The target was a KTSC domain-containing protein from Runella.

Target sequence: METVNVISSSLKSIGYEGTTLEIEFLNGSRYRYYQVPLHVYQGFLNADSYGHFFNKYIVSSYRSRRMSNLADNTCTQTK

Starting minibinder: SSEEEIKKFAKEMPMLVDLLKDVAKSDSANDNAIQIIQDQLAESPEYIKPAIELVEAAGGKNKKLLKALKELA

Co-folded model of the target and the binder:
């Protein structure tokens, strides 16, 4: 899955492939959300606050799974 | 001081604090959100006490969330 490094005080990266969204927190934990429409992902990338968007539209709306492996992703962002 | 610890928690984990406040305002269960809060605090146990204080300051309406946090502590 390709990921986008983001400017966020809470997130390291946001990834999307097919209809699966992946969130990586700054501590390296990763969560996948399933059957997420493309327009929701695009809205997420354009949000003023990634944390607020995630809490409002993602966390309760889609099935999720915590990933057991740490991805080797580089992140140098703050928001 | 607990106020200083809460400020540090909000600075270091603002997305988690926002989620915690949103869930704490509702007495409805949100199992996905509570699980994320538990997982993240288990990895950062220094913030469990400030998290409990934030939930209690919101009125303590979400008993499931409050119980989950106290079990972590």
């Amino acid at each position: 899955m390709e990921t986008v490094n983001v400017i966020s005080s809470s997130l390291k990266s946001i990834g999307y492939e097919g209809t699966t969204l992946e969130i990586e927190f700054l501590n390296g934990s990763r969560y996948r959300y399933y059957q997420v429409p493309l327009h929701v992902y695009q809205g997420f990338l354009n949000a003023d606050s990634y944390g607020h968007f995630f809490n409002k539209y993602i966390v309760s709306s889609y099935r999720s799974r915590r990933m057991s492996n740490l991805a080797d992703n580089t992140c140098t962002q703050t928001k | 001081s607990s106020e200083e610890e809460i400020k540090k928690f909000a600075k270091e984990m603002p997305m988690l604090v926002d989620l915690l406040k949103d869930v704490a305002k509702s007495d409805s269960a949100n199992d996905n959100a509570i699980q994320i809060i538990q997982d993240q605090l288990a990895e950062s146990p220094e913030y469990i006490k400030p998290a409990i204080e934030l939930v209690e300051a919101a009125g303590g309406k979400n008993k499931k969330l409050l119980k989950a946090l106290k079990e972590l502590a």

All structures and binding effects described here were predicted by computer, and none was measured.

The first variant changed the binder's Met15 to Phe and Asp39 to Glu. Met15, in helix 2, lay against the target's Ser10, Leu11, Phe25, Gly51 and Phe54; Asp39, in helix 3, grazed target Tyr31 and Arg66. The pair was predicted to improve binding greatly, and this became the working design. Phe15 additionally reached target Ile23 and Tyr50, while Glu39 hydrogen-bonded to Tyr31. A better-filled hydrophobic pocket, the longer acid, or both probably helped.

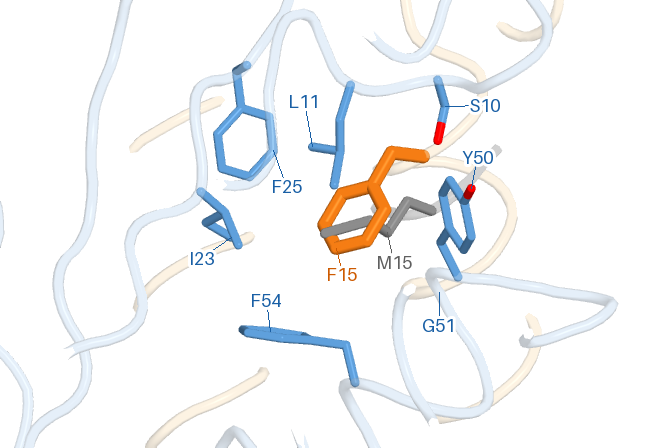
Met15 to Phe (old side chain gray, new orange), with target residues including Phe25, Tyr50 and Phe54 in blue. The close-ups each come from a single predicted structure, whose polar contacts are dashed; the text goes by what most predictions agree on, which may be fewer bonds.

Next came Asp18 to Thr, Asp22 to Asn and Gln40 to His. Asp18 touched target Gly51, Asp22 hydrogen-bonded to target His52 and Asn55, and Gln40 to target Asn27, Ser29 and Tyr31. Predicted binding was severely impaired. No reliable pose emerged, perhaps because these polar pairings were disrupted.

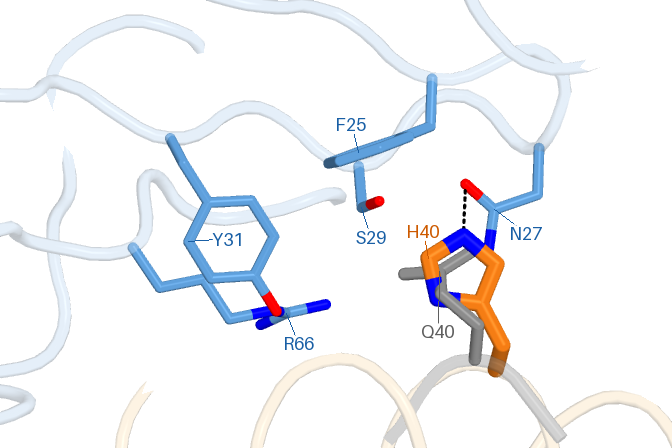
Gln40 to His, near target Asn27, Ser29 and Tyr31.

Another variant combined Phe15 to Tyr, Leu19 to Phe and Asp22 to Ile. Phe15 filled the pocket, Leu19 rested on target Phe54 and Asn55, and Asp22 bonded to target His52 and Asn55. These changes were predicted to impair binding sharply, leaving the pose uncertain. A buried hydroxyl, crowding or lost hydrogen bonds could each be responsible.

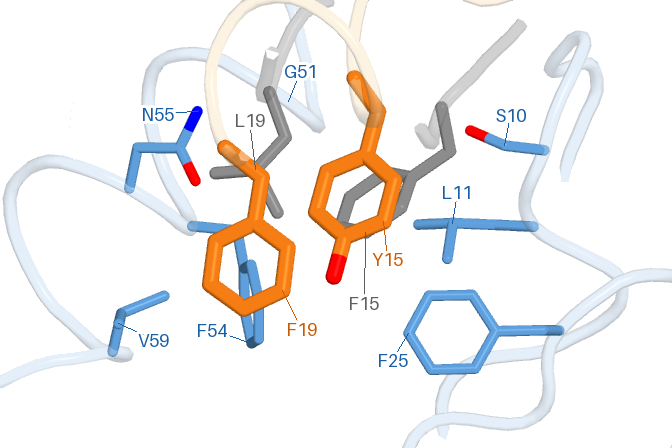
Phe15 to Tyr and Leu19 to Phe, with target Phe25, Phe54 and Asn55.

Pro14 to Val and Asn32 to His replaced residues touching target Ser10 and Val59, respectively. Predicted binding improved, and both were kept. In a shifted pose, Val14 formed a backbone-to-backbone hydrogen bond with target Ser9, while His32 met target Tyr31, Tyr33 and Val59 and hydrogen-bonded to Tyr33. Valine has the backbone NH that proline lacks, and histidine offers a polar ring; either may have contributed.

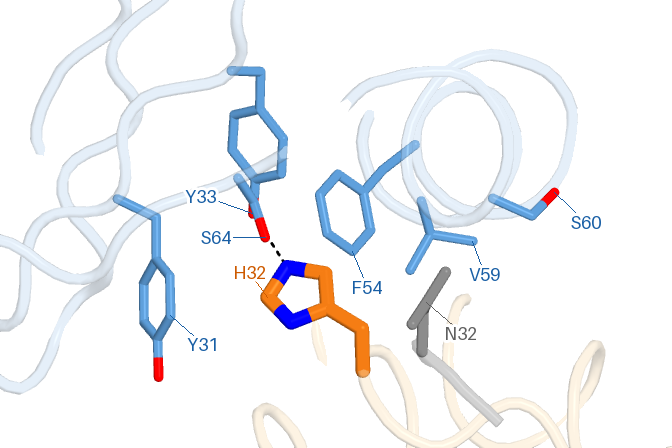
Asn32 to His, beside target Tyr31, Tyr33 and Val59.

Val23 to Tyr was then paired with His32 to Tyr. Val23 only brushed target Asn55, whereas His32 sat against the two target tyrosines. The prediction was heavily impaired binding, without a dependable pose. One or both larger rings may have lacked room.

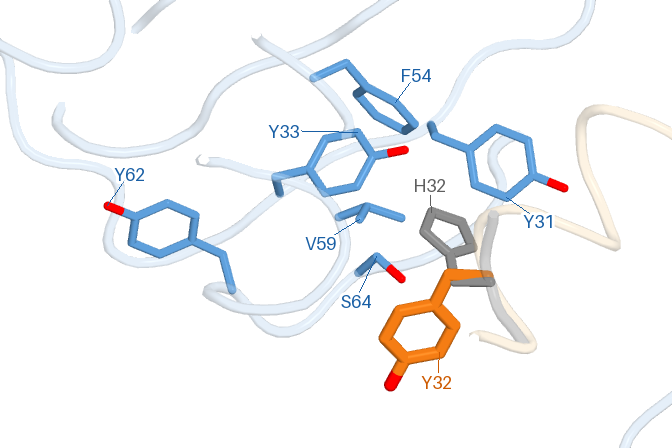
His32 to Tyr, overlaid on the earlier pose near target Tyr31, Tyr33 and Val59.

Phe15 to Ala and Ile36 to Arg altered the pocket residue and a helix 3 side chain lying on target Phe25 and Tyr31. Together they were predicted to impair binding greatly, and the binder could not be placed with confidence. Emptying the pocket and putting charge on a hydrophobic surface were both plausible causes.

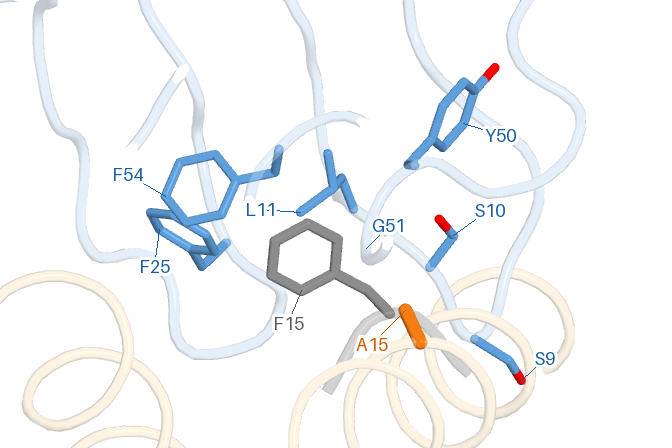
Phe15 to Ala, overlaid on the earlier pose among target Leu11, Phe25 and Phe54.

The next variant carried Asp18 to Arg, Ile36 to Leu and Gln40 to Leu. Asp18 hydrogen-bonded to target Ser49, Ile36 covered target Phe25 and Tyr31, and Gln40 bonded to target Asn27 and Ser29. Modelled binding was strongly impaired. On the target, Arg18 touched Gly51 and His52, Leu36 traded Tyr31 for Phe54, and Leu40 stayed against Phe25 and Asn27. Packing apparently could not replace the lost hydrogen bonds.

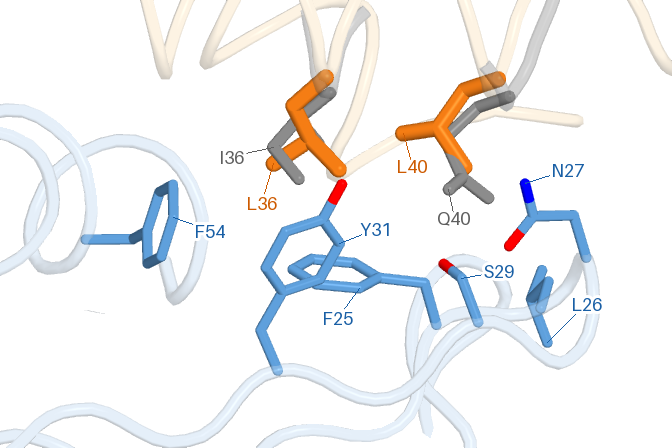
Gln40 to Leu and Ile36 to Leu, with target Phe25, Asn27, Tyr31 and Phe54.

His32 to Lys, made alone, replaced the ring contacting target Tyr31, Tyr33 and Val59. It was predicted to impair binding. Lys32 retained only Val59, suggesting that a flexible chain could not reproduce histidine's ring packing and hydrogen bond.

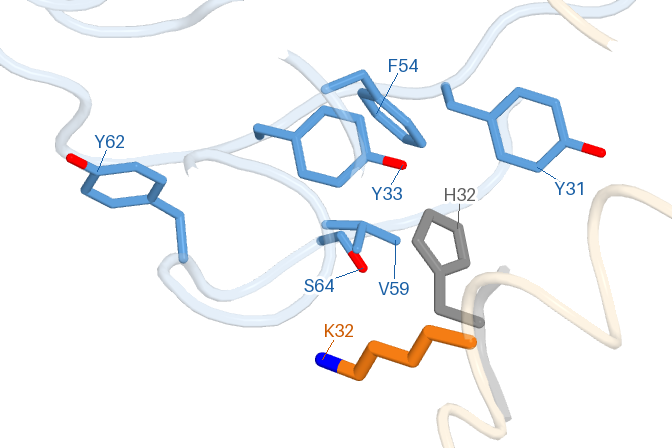
His32 to Lys, near target Tyr31, Tyr33 and Val59.

Met13 to Arg and Ser26 to Glu, both in loops, came with Glu43 to Ala in helix 3. Met13 skimmed target Ser9 and Leu26, Ser26 had no consistent partner, and Glu43 touched target Asn27. The trio was predicted to improve binding and entered the working design. Arg13 lay against Leu26, Glu26 hydrogen-bonded to target Asn55, and Ala43 still met Asn27. The longer loop side chains may have extended the interface.

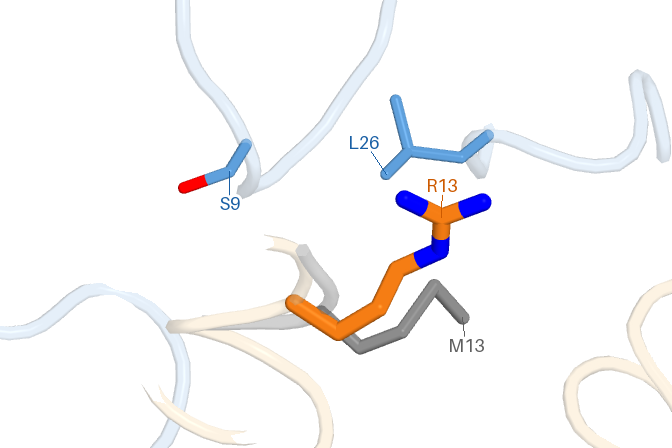
Met13 to Arg, beside target Ser9 and Leu26.

Asn30 to Ser changed a loop residue hydrogen-bonded to target Ser60, while Ala42 to Arg changed one without lasting contact. Predicted binding was essentially unchanged, and neither was kept. Ser30 merely grazed target Val59 and Ser60, and Arg42 found no partner, so that hydrogen bond may have mattered little.

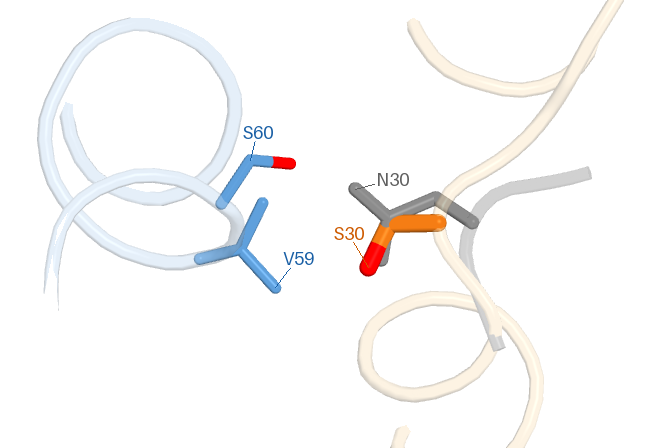
Asn30 to Ser, near target Val59 and Ser60.

Val14 to Met and Leu19 to Tyr followed. Val14 paired with the backbone of target Ser9, and Leu19 leaned on target Phe54 and Asn55. Binding was predicted to be greatly impaired. Tyr19 also reached target Gly51 and Val59, but binder Gln35 lost its hydrogen bond to target Tyr31, as did Gln40 to the target's Asn27 backbone. Added bulk may have displaced helix 3.

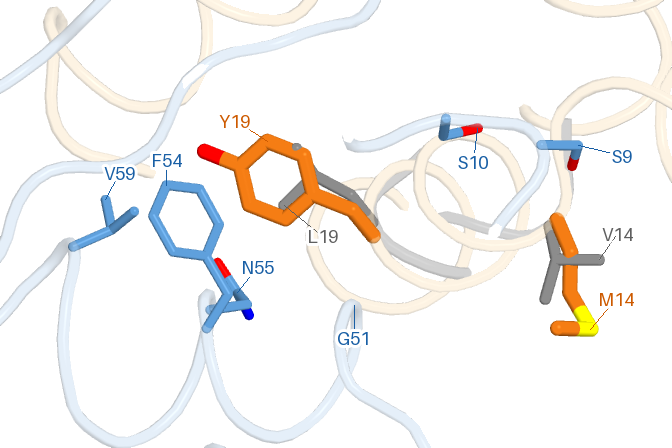
Leu19 to Tyr and Val14 to Met, with target Ser9, Phe54 and Asn55.

Leu19 to Met revisited that Phe54 and Asn55 contact, alongside Ala33 to Gln, where alanine touched target Val59. This was predicted to impair binding severely. Met19 kept only Phe54 and Gln33 bonded to Asn55, while hydrogen bonds from binder Val14, Gln35 and Gln40 disappeared. The longer side chains possibly disturbed a close fit.

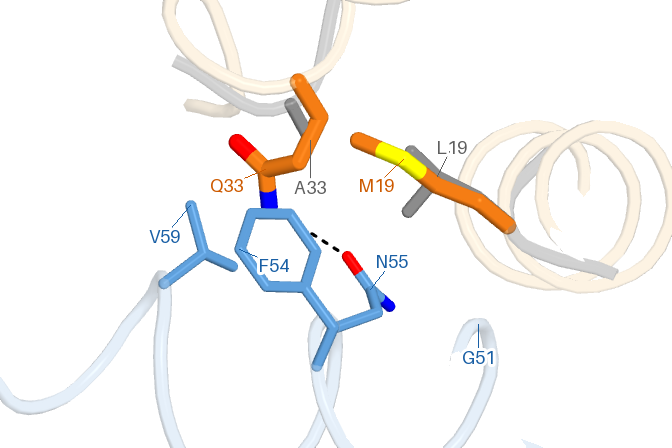
Leu19 to Met and Ala33 to Gln, near target Phe54, Asn55 and Val59.

Leu19 to Gln, Gln35 to Glu and Ile36 to Met came together. Leu19 and Ile36 both touched target Phe54, and Gln35 bonded to target Tyr31. Computed binding was greatly impaired. Met36 preserved isoleucine's contacts, but Gln19 hardly reached the target and Glu35 disengaged, making those two changes the likelier causes.

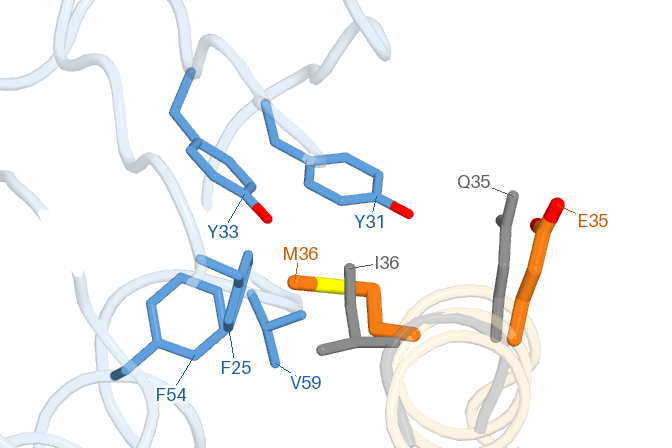
Ile36 to Met and Gln35 to Glu, with target Phe25, Tyr31 and Phe54.

Ala73 to Gln altered the binder's C-terminal residue, which had no stable target contact. It was predicted to improve binding and was carried forward. Gln73 had no stable contact either, so the interface did not explain the gain.

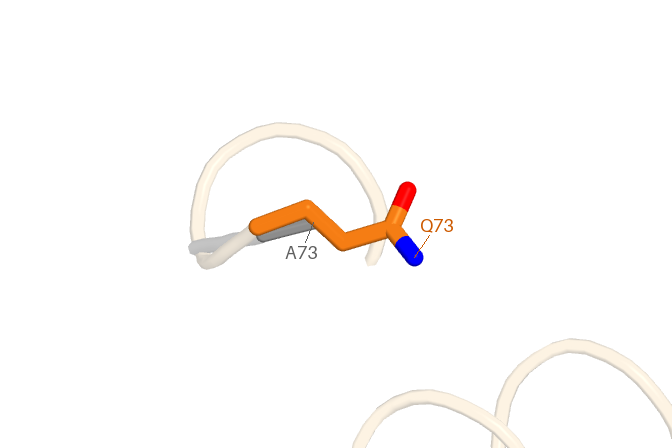
Ala73 to Gln, with no target residue close enough to draw.

Glu26 to Leu and Ala43 to Leu replaced a hydrogen-bond partner of target Asn55 and a residue grazing target Asn27. A large impairment of binding was predicted. Leu43 settled against Asn27, but Leu26 lost contact, and hydrogen bonds from binder Val14, Gln35 and Gln40 vanished. Leucine probably suited one or both polar sites poorly.

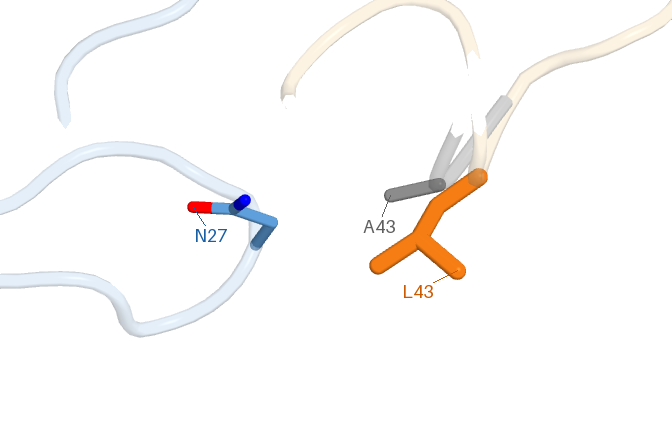
Ala43 to Leu, beside target Asn27.

Asp22 to Ser and Gln40 to Tyr changed residues hydrogen-bonded to target His52 and Asn27, respectively. The pair was predicted to impair binding. Ser22 bonded to target His52 and Asn55, while Tyr40 left Asn27 for the target backbone at Ser10 and Leu26, and binder Arg13 lost Leu26. The new bonds seemingly did not repay those losses.

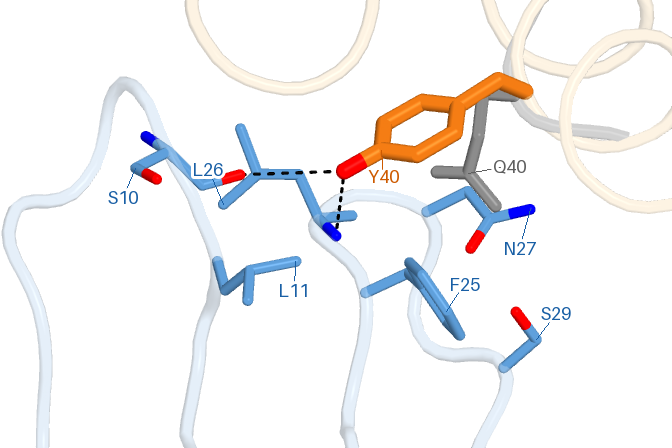
Gln40 to Tyr, among target Ser10, Phe25, Leu26 and Asn27.

Glu26 to Thr and Glu39 to Asp shortened two side chains. Glu26 bonded to target Asn55; Glu39 bonded to target Tyr31 and formed a salt bridge with target Arg66. Predicted binding was sharply impaired. Thr26 lost contact and Asp39 only brushed target Asn27 and Tyr31, suggesting that reach mattered even where charge was conserved.

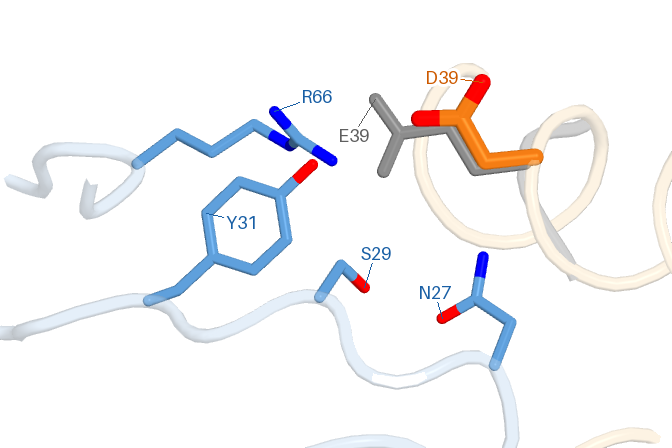
Glu39 to Asp, near target Asn27, Tyr31 and Arg66.

Val23 to Lys and Glu26 to Lys both lay near target Asn55, which Val23 grazed and Glu26 hydrogen-bonded. They were predicted to impair binding greatly, and no trustworthy pose resulted. Losing that bond or adding positive charge near target Lys56 might explain it.

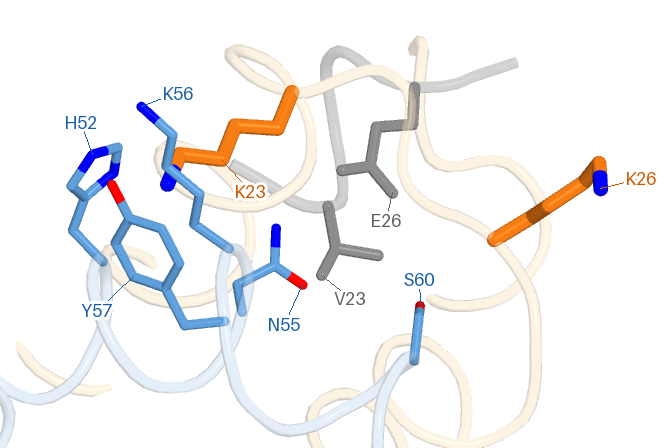
Glu26 to Lys and Val23 to Lys, overlaid on the earlier pose near target Asn55 and Lys56.

The best design overall carried Met13 to Arg, Pro14 to Val, Met15 to Phe, Ser26 to Glu, Asn32 to His, Asp39 to Glu, Glu43 to Ala and Ala73 to Gln. Its interface was confidently modelled, with predicted binding greatly improved over the start.

Final sequence: SSEEEIKKFAKERVFLVDLLKDVAKEDSANDHAIQIIQEQLAASPEYIKPAIELVEAAGGKNKKLLKALKELQ

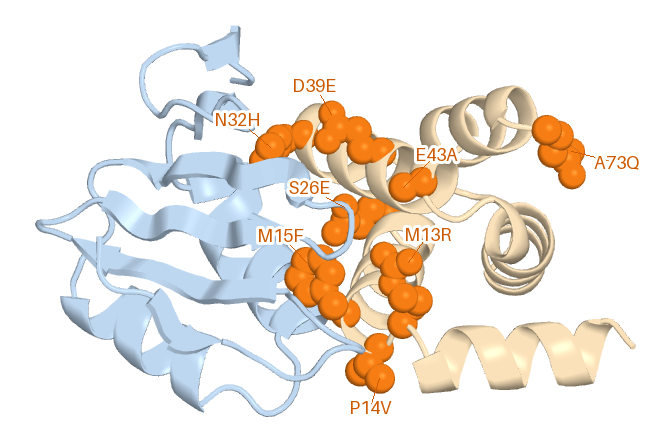
The final complex, with the target pale blue, the binder pale orange and changed side chains as orange spheres.

The predictions favored a closely fitted hydrophobic center: binder Phe15 in the pocket lined by target Leu11, Phe25, Tyr50 and Phe54, supported by the binder's branched Leu19 and Ile36. Around it, they favored Val14's backbone pairing with target Ser9, His32's ring against target Tyr31 and Tyr33, and polar side chains long enough to reach their partners: Glu26 for target Asn55, Glu39 for target Tyr31 and Arg66, and Gln40 for target Asn27. They disfavored variants that shrank or hydroxylated Phe15, replaced Leu19, His32, Ile36 or Gln40, enlarged Val23, or shortened those glutamates. Among these positions only His32 was changed alone, so the other preferences remained inferences from combined changes.